Mutations in an antibody Fv against Q0ATU2

The target was the protein with UniProt accession Q0ATU2, or possibly one domain of it: MLDKKARIRTSREYRNVFEKGKRLSGRFLIIYYVENALDNNRFGFITNKKIGMAVIRNRIKRQLRAIVREYQGQVKNKHDIVLVARAGIGKSSFEGMEKDYIAIMKKAGLFARNANKID

The starting heavy chain (HC) and light chain (LC) variable domains, each numbered sequentially, were: VH: EVQLVESGGGLVQPGGSLRLSCAASGFTVSDNVMNWVRQAPGKGLEWVSIIYRRGSTEYADWAKGRFTISRDNSKNTLYLQMNSLRAEDTAVYYCAREIWEWYFDYWGQGTLVTVSS VL: AYDMTQSPSTLSASVGDRVTITCQASQSIDSWLAWYQQKPGKAPKLLIHDASSLESGVPSRFKGSGSGTEFTLTISSLQPDDFATYYCQQWVDYSGEAYTFGGGTKVEIK

Backbone model:
Amino acid sequence: MLDKKARIRTSREYRNVFEKGKRLSGRFLIIYYVENALDNNRFGFITNKKIGMAVIRNRIKRQLRAIVREYQGQVKNKHDIVLVARAGIGKSSFEGMEKDYIAIMKKAGLFARNANKID
Amino acid sequence: EVQLVESGGGLVQPGGSLRLSCAASGFTVSDNVMNWVRQAPGKGLEWVSIIYRRGSTEYADWAKGRFTISRDNSKNTLYLQMNSLRAEDTAVYYCAREIWEWYFDYWGQGTLVTVSS
Amino acid sequence: AYDMTQSPSTLSASVGDRVTITCQASQSIDSWLAWYQQKPGKAPKLLIHDASSLESGVPSRFKGSGSGTEFTLTISSLQPDDFATYYCQQWVDYSGEAYTFGGGTKVEIK
Repeated sequence: MLDKKARIRTSREYRNVFEKGKRLSGRFLIIYYVENALDNNRFGFITNKKIGMAVIRNRIKRQLRAIVREYQGQVKNKHDIVLVARAGIGKSSFEGMEKDYIAIMKKAGLFARNANKID
Repeated sequence: EVQLVESGGGLVQPGGSLRLSCAASGFTVSDNVMNWVRQAPGKGLEWVSIIYRRGSTEYADWAKGRFTISRDNSKNTLYLQMNSLRAEDTAVYYCAREIWEWYFDYWGQGTLVTVSS
Repeated sequence: AYDMTQSPSTLSASVGDRVTITCQASQSIDSWLAWYQQKPGKAPKLLIHDASSLESGVPSRFKGSGSGTEFTLTISSLQPDDFATYYCQQWVDYSGEAYTFGGGTKVEIK
């Protein structure tokens, strides 16, 4: 799915994004993002218990990872980005999640260009 | 020039069904996110349903199970199938094209649905 | 569920007046807010998206402002064509509900 170097892996890495980063809310997602000192981007994914059982949370994580992988080449480098699924995300289609991600990332100024090349 | 034209509204009894149509010109329906929005007489705007570019659909909670949004790409037309109609469904129904990630830039003229005995 | 509170519901004004309409969200919606104008018997028309971005062909006397929870639409000098009902609209909902419109503000001739 995502390359190992493109993953936020440790509790300290997640905490840094939450404490130092900016926050932007969408319909189904919240993103937290902060510049990093690397040459690449890293992504983290959080689903909480309010979303549903583990099967549902794992499905949502898979869907979000697929969305991020699809658009990762368009994201400005040197950012740690955590996607937090909102409680209502279970009502969304995959396409609804994807559209929400694109909207948030554009508004955050995290896309370099050509966010419309898909479809 | 972008144009949206709704049709299929009319008078129907409670429990009845109607299918609304929205013929589009000046753009391709399947390349765009499309919505239905309604407005009861003398009231405000209320979102009904969305169809995404690849055909995924979502509904307001009160519409789920009774209304179905669909499209026919060969006719460049959006539809709303409305079943089990109730008096509170009386409204003008608009189709709308979405732009700027969740804003509606073009609206049809609307079609009136009246649900009354 | 989170609602938009739009005020006033009705506003009487004269040509040339400066008018201000407000929308308040119950929680932050950042700047995800649109303003629409609707005349009797017509469909709504998008005026402003993203709280303050004016749509093409909309007169510059319209100005949107605000972020977070409080938003305003200002018409700097009311014209005869501006007597209409105005709606705000947002789509950020912490419960995952869909788009929400304000209740509307009818701008009438004094």

All structures and binding outcomes described here were computed, not measured.

The HC p.Ser56Arg, LC p.Asp93His form of the binder was predicted to grip the target about as tightly as the starting design. In CDR-H2, arginine replaced serine's hydrogen bonds to target Glu95 with a salt bridge and bonded to target Ser93. In CDR-L3, histidine hydrogen-bonded to target Arg27, which aspartate had only grazed. These contacts came with a different pose and no net gain, so the starting design remained the parent sequence.

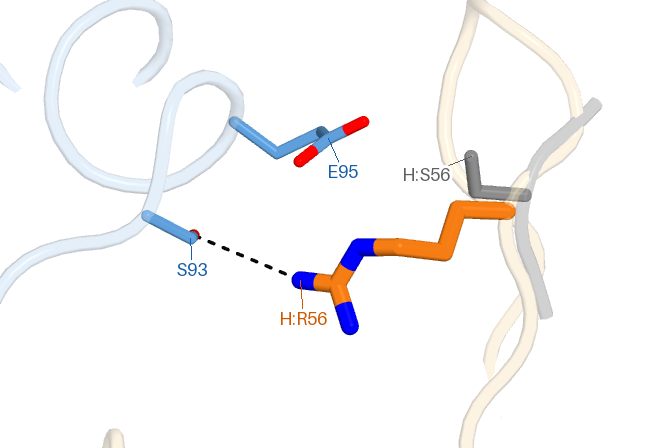
HC p.Ser56Arg is shown with target Ser93 and Glu95, the old binder overlaid on the new pose (old side chain gray, new orange, target residues blue). Dashes in these pictures mark polar contacts in a single prediction; the text counts only contacts that most of the models share.

The mutant combining HC p.Glu58Asp and LC p.Ser31Val was predicted to be strongly affinity-reducing. HC Glu58, in CDR-H2, had formed a salt bridge with target Arg27 and hydrogen bonds with target Ser93, while LC Ser31, in CDR-L1, had bonded to target Lys107. The mutant could not be placed reliably on the target. Aspartate's shorter reach or valine's lack of a hydroxyl could have been responsible, and neither mutation was kept.

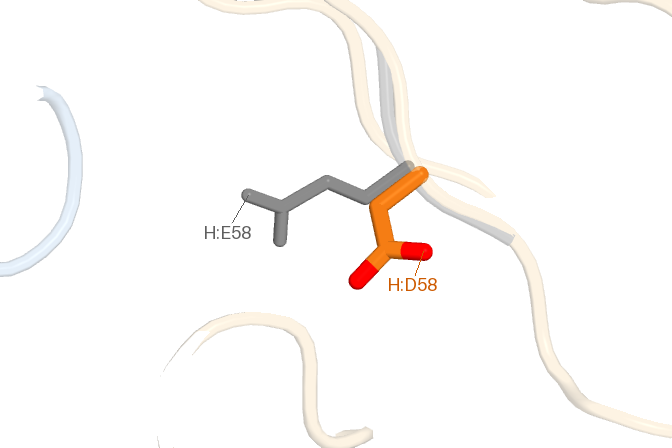
HC p.Glu58Asp is shown with the old binder overlaid on the new pose and no target residue near enough to draw.

When HC p.Glu58Asp was evaluated with LC p.Trp91Tyr, the binder was predicted to bind far more weakly than the parent sequence. LC Trp91, in CDR-L3, had lain against target Gly26 and Arg27, so both mutations altered partners of the same arginine. No dependable pose emerged, and the pair was discarded. Two losses sharing HC p.Glu58Asp suggested that glutamate's length mattered, although that mutation was never tested alone.

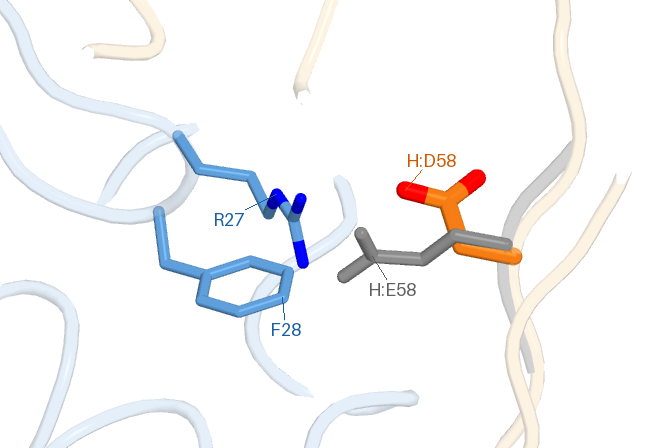
HC p.Glu58Asp is shown with target Arg27 and Phe28, the old binder overlaid on the new pose.

The HC p.Trp102Asn, LC p.Tyr94Gln form had about the same predicted grip as the parent sequence. In CDR-H3, tryptophan had rested on target Arg27, Lys99 and Asp100; the smaller asparagine touched only Lys99 but hydrogen-bonded to it. In CDR-L3, glutamine preserved tyrosine's contact with target Arg86 and bonded to the target's Arg27 backbone. The pose shifted and CDR-H2 lost bonds to target Arg27 and Glu95, perhaps offsetting the additions. The parent sequence was retained.

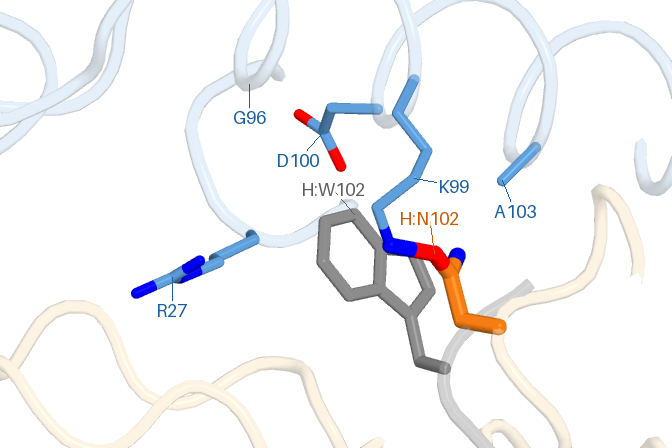
HC p.Trp102Asn is shown with target Arg27, Gly96, Lys99, Asp100 and Ala103.

The pairing of HC p.Trp102Tyr with LC p.Val92Asp was computed to be affinity-enhancing. Tyrosine kept an aromatic ring against target Arg27 and added a hydrogen bond to target Asp100, a combination neither tryptophan nor asparagine had offered. In CDR-L3, valine's contact with target Gly26 gave way to a bond from the new residue's backbone to target Arg27. Nearby, LC Asp93 gained a salt bridge with target Arg86, though HC Glu58 lost its bonds to target Ser93. Neither mutation could be credited alone, and both entered the parent sequence.

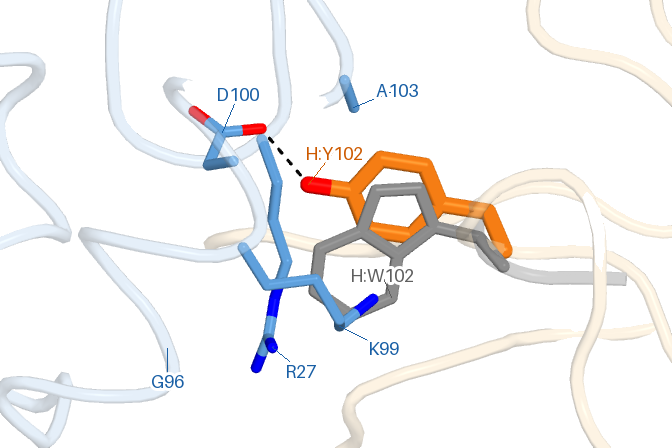
HC p.Trp102Tyr is shown with target Arg27, Gly96, Lys99, Asp100 and Ala103.

Evaluation of HC p.Glu98Leu with LC p.Asp92Val predicted much weaker binding than that of the parent sequence. Leucine could not replace the CDR-H3 salt bridge from HC Glu98 to target Lys99, and the mutant had no trustworthy pose. LC Asp92 had bonded through its backbone to target Arg27, but valine there had been compatible with the starting complex, making the lost salt bridge the likelier cause. Both mutations were dropped.

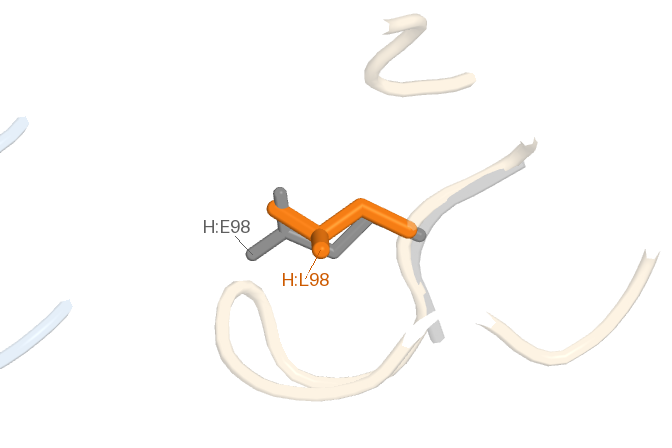
HC p.Glu98Leu is shown with the old binder overlaid on the new pose and no target residue within drawing range.

The LC p.Asp93Glu form was predicted to grip the target more tightly. Aspartate had touched target Arg27 and paired with target Arg86. Glutamate kept the salt bridge, settled against target Arg86 and Gly88, and hydrogen-bonded to the target backbone at Ala87 and Gly88. Its extra methylene probably brought the carboxylate within reach of that backbone. Although LC Asp30 lost contact with target Leu24, the mutation was carried forward.

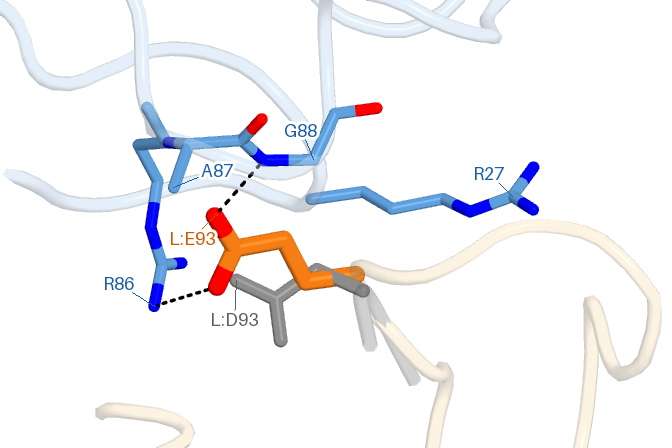
LC p.Asp93Glu is shown with target Arg27, Arg86, Ala87 and Gly88.

HC p.Ile99Asp was modelled as roughly affinity-neutral. Isoleucine at this CDR-H3 position had made no consistent target contact, whereas aspartate bonded through its backbone to target Lys99. HC Tyr102 gained contact with target Ala103, but LC Trp32 lost contact with target Ile104. The added bond brought no evident advantage, and the mutation was not kept.

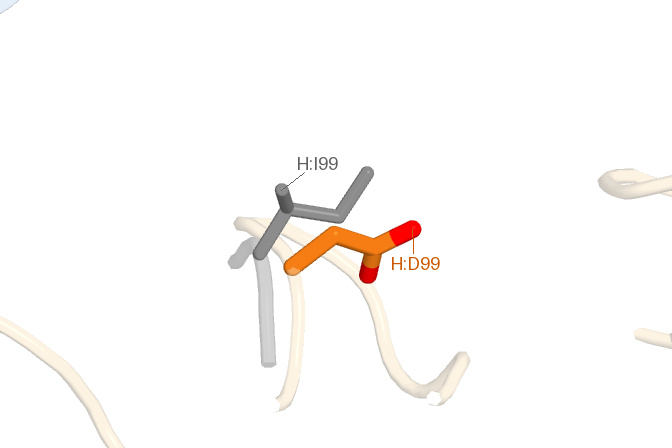
HC p.Ile99Asp is shown with no target residue close enough to draw.

On evaluation, the LC p.Asp92Gln mutant was expected to bind about as strongly as the parent sequence. Both residues bonded to target Arg27 through their own backbone, which suggested that a negative side chain was unnecessary here. Aspartate stayed.

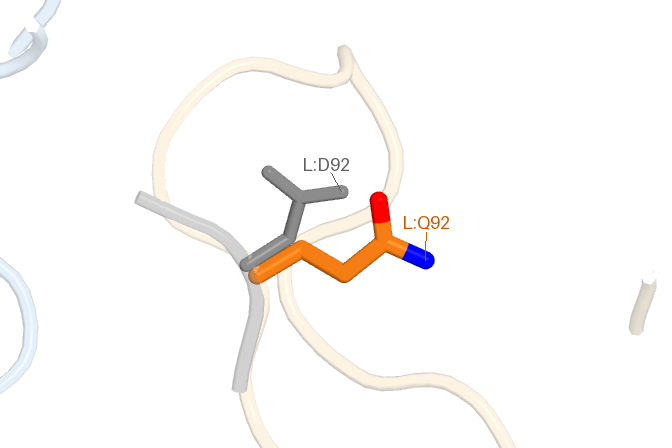
LC p.Asp92Gln is shown without target residues, none being near enough.

The HC p.Ile99Glu form had a tighter predicted grip on the target. Unlike isoleucine, glutamate made a backbone hydrogen bond to target Lys99. The backbone of HC Trp100 also bonded to that lysine, and HC Tyr52 bonded to target Arg27. Aspartate had made the same direct bond without benefit, so the gain may have come from these surrounding adjustments, though the contacts did not settle the matter. The mutation joined the parent sequence.

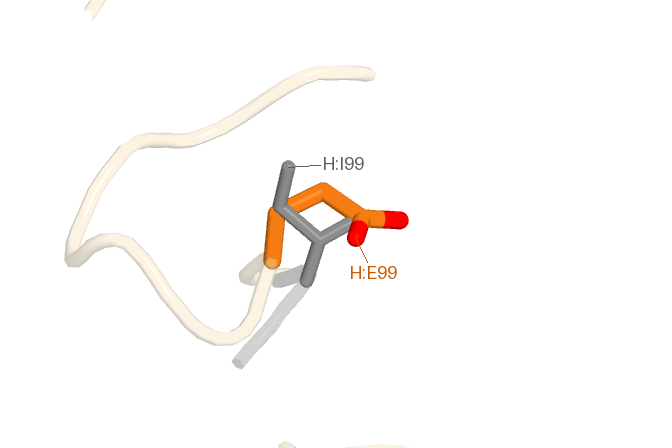
HC p.Ile99Glu is shown with no target residue within drawing range.

HC p.Glu101Gln was predicted to be essentially affinity-neutral. This CDR-H3 glutamate had no stable target contact in the parent sequence, and glutamine merely brushed target Ala103. HC Arg53 gained contacts with target Ile118, while HC Glu99 and Trp100 lost their backbone bonds to target Lys99. The changes apparently balanced, and glutamate was retained.

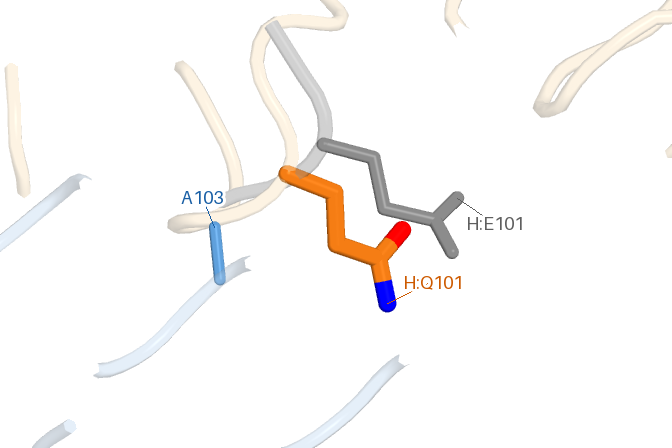
HC p.Glu101Gln is shown with target Ala103.

When HC p.Val33Phe was evaluated, the binder was predicted to bind more strongly than the parent sequence. Both residues at this CDR-H1 position leaned on target Lys99, but the broad ring plausibly covered the lysine's hydrocarbon stem better. HC Tyr102 also came against that lysine, HC Glu101 met target Ala103, and the backbone of HC Arg53 bonded to target Glu95. The mutation was kept.

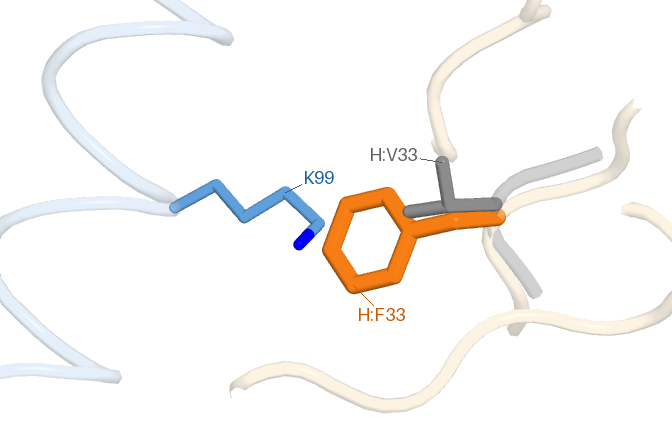
HC p.Val33Phe is shown with target Lys99.

The HC p.Trp100Phe form was computed to grip the target about as tightly as the parent sequence. Phenylalanine preserved the backbone bond to target Lys99 and the packing against target Lys99 and Ile102, while trading target Lys106 and Ile118 for Ala103. A smaller ring seemed sufficient at this CDR-H3 position, but offered no gain, so tryptophan remained.

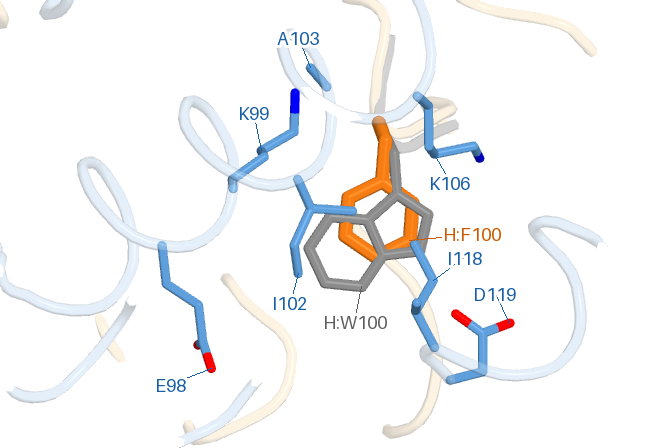
HC p.Trp100Phe is shown with target residues including Lys99, Ile102, Ala103, Lys106 and Ile118.

LC p.Ala98Glu was modelled as approximately affinity-neutral. Alanine and glutamate alike only skimmed target Arg27 from CDR-L3, so the added charge made no salt bridge. Elsewhere, HC Arg54 gained contact with target Phe94, while HC Glu58 lost its salt bridge with target Arg27. The mutation was not adopted.

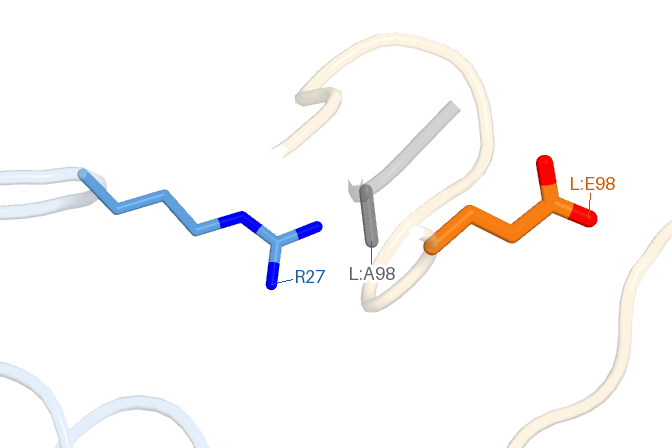
LC p.Ala98Glu is shown with target Arg27.

The best design overall, predicted to bind far more strongly than the start, carried HC p.Val33Phe, p.Ile99Glu and p.Trp102Tyr with LC p.Val92Asp and p.Asp93Glu: VH: EVQLVESGGGLVQPGGSLRLSCAASGFTVSDNFMNWVRQAPGKGLEWVSIIYRRGSTEYADWAKGRFTISRDNSKNTLYLQMNSLRAEDTAVYYCAREEWEYYFDYWGQGTLVTVSS VL: AYDMTQSPSTLSASVGDRVTITCQASQSIDSWLAWYQQKPGKAPKLLIHDASSLESGVPSRFKGSGSGTEFTLTISSLQPDDFATYYCQQWDEYSGEAYTFGGGTKVEIK

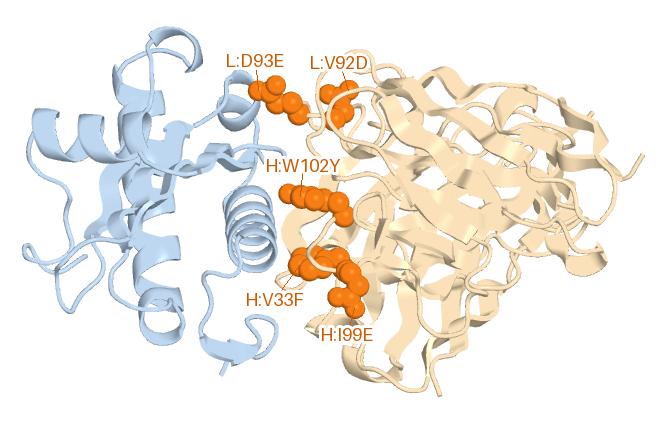
The final complex is shown with the target pale blue, the binder pale orange and side chains differing from the start as orange spheres.

The predictions favored meeting this target's basic residues with carboxylates for their charged tips and aromatic rings for their long stems. Around target Lys99, that meant HC Glu98 with rings at HC 33, 52, 100 and 102, supported by glutamate rather than aspartate at HC 99. Target Arg27 was held by HC Glu58, LC Trp91, the backbone of LC 92 and HC Tyr102, which also bonded to target Asp100. LC Glu93 reached from target Arg86 to Gly88, and LC Ser31, Trp32 and Asp50 surrounded target Lys107. On the target's acidic side, the CDR-H2 backbone and HC Ser56 bonded to target Glu95, while HC Arg54 paired with target Glu70 and Glu98.

Changing the charge alone at LC 92, LC 98 or HC 101 offered no predicted benefit. The changes to avoid were shortening HC Glu58 and making HC Glu98 hydrophobic, with caution also due at LC Ser31 and Trp91, since each large predicted loss came from a pair of mutations.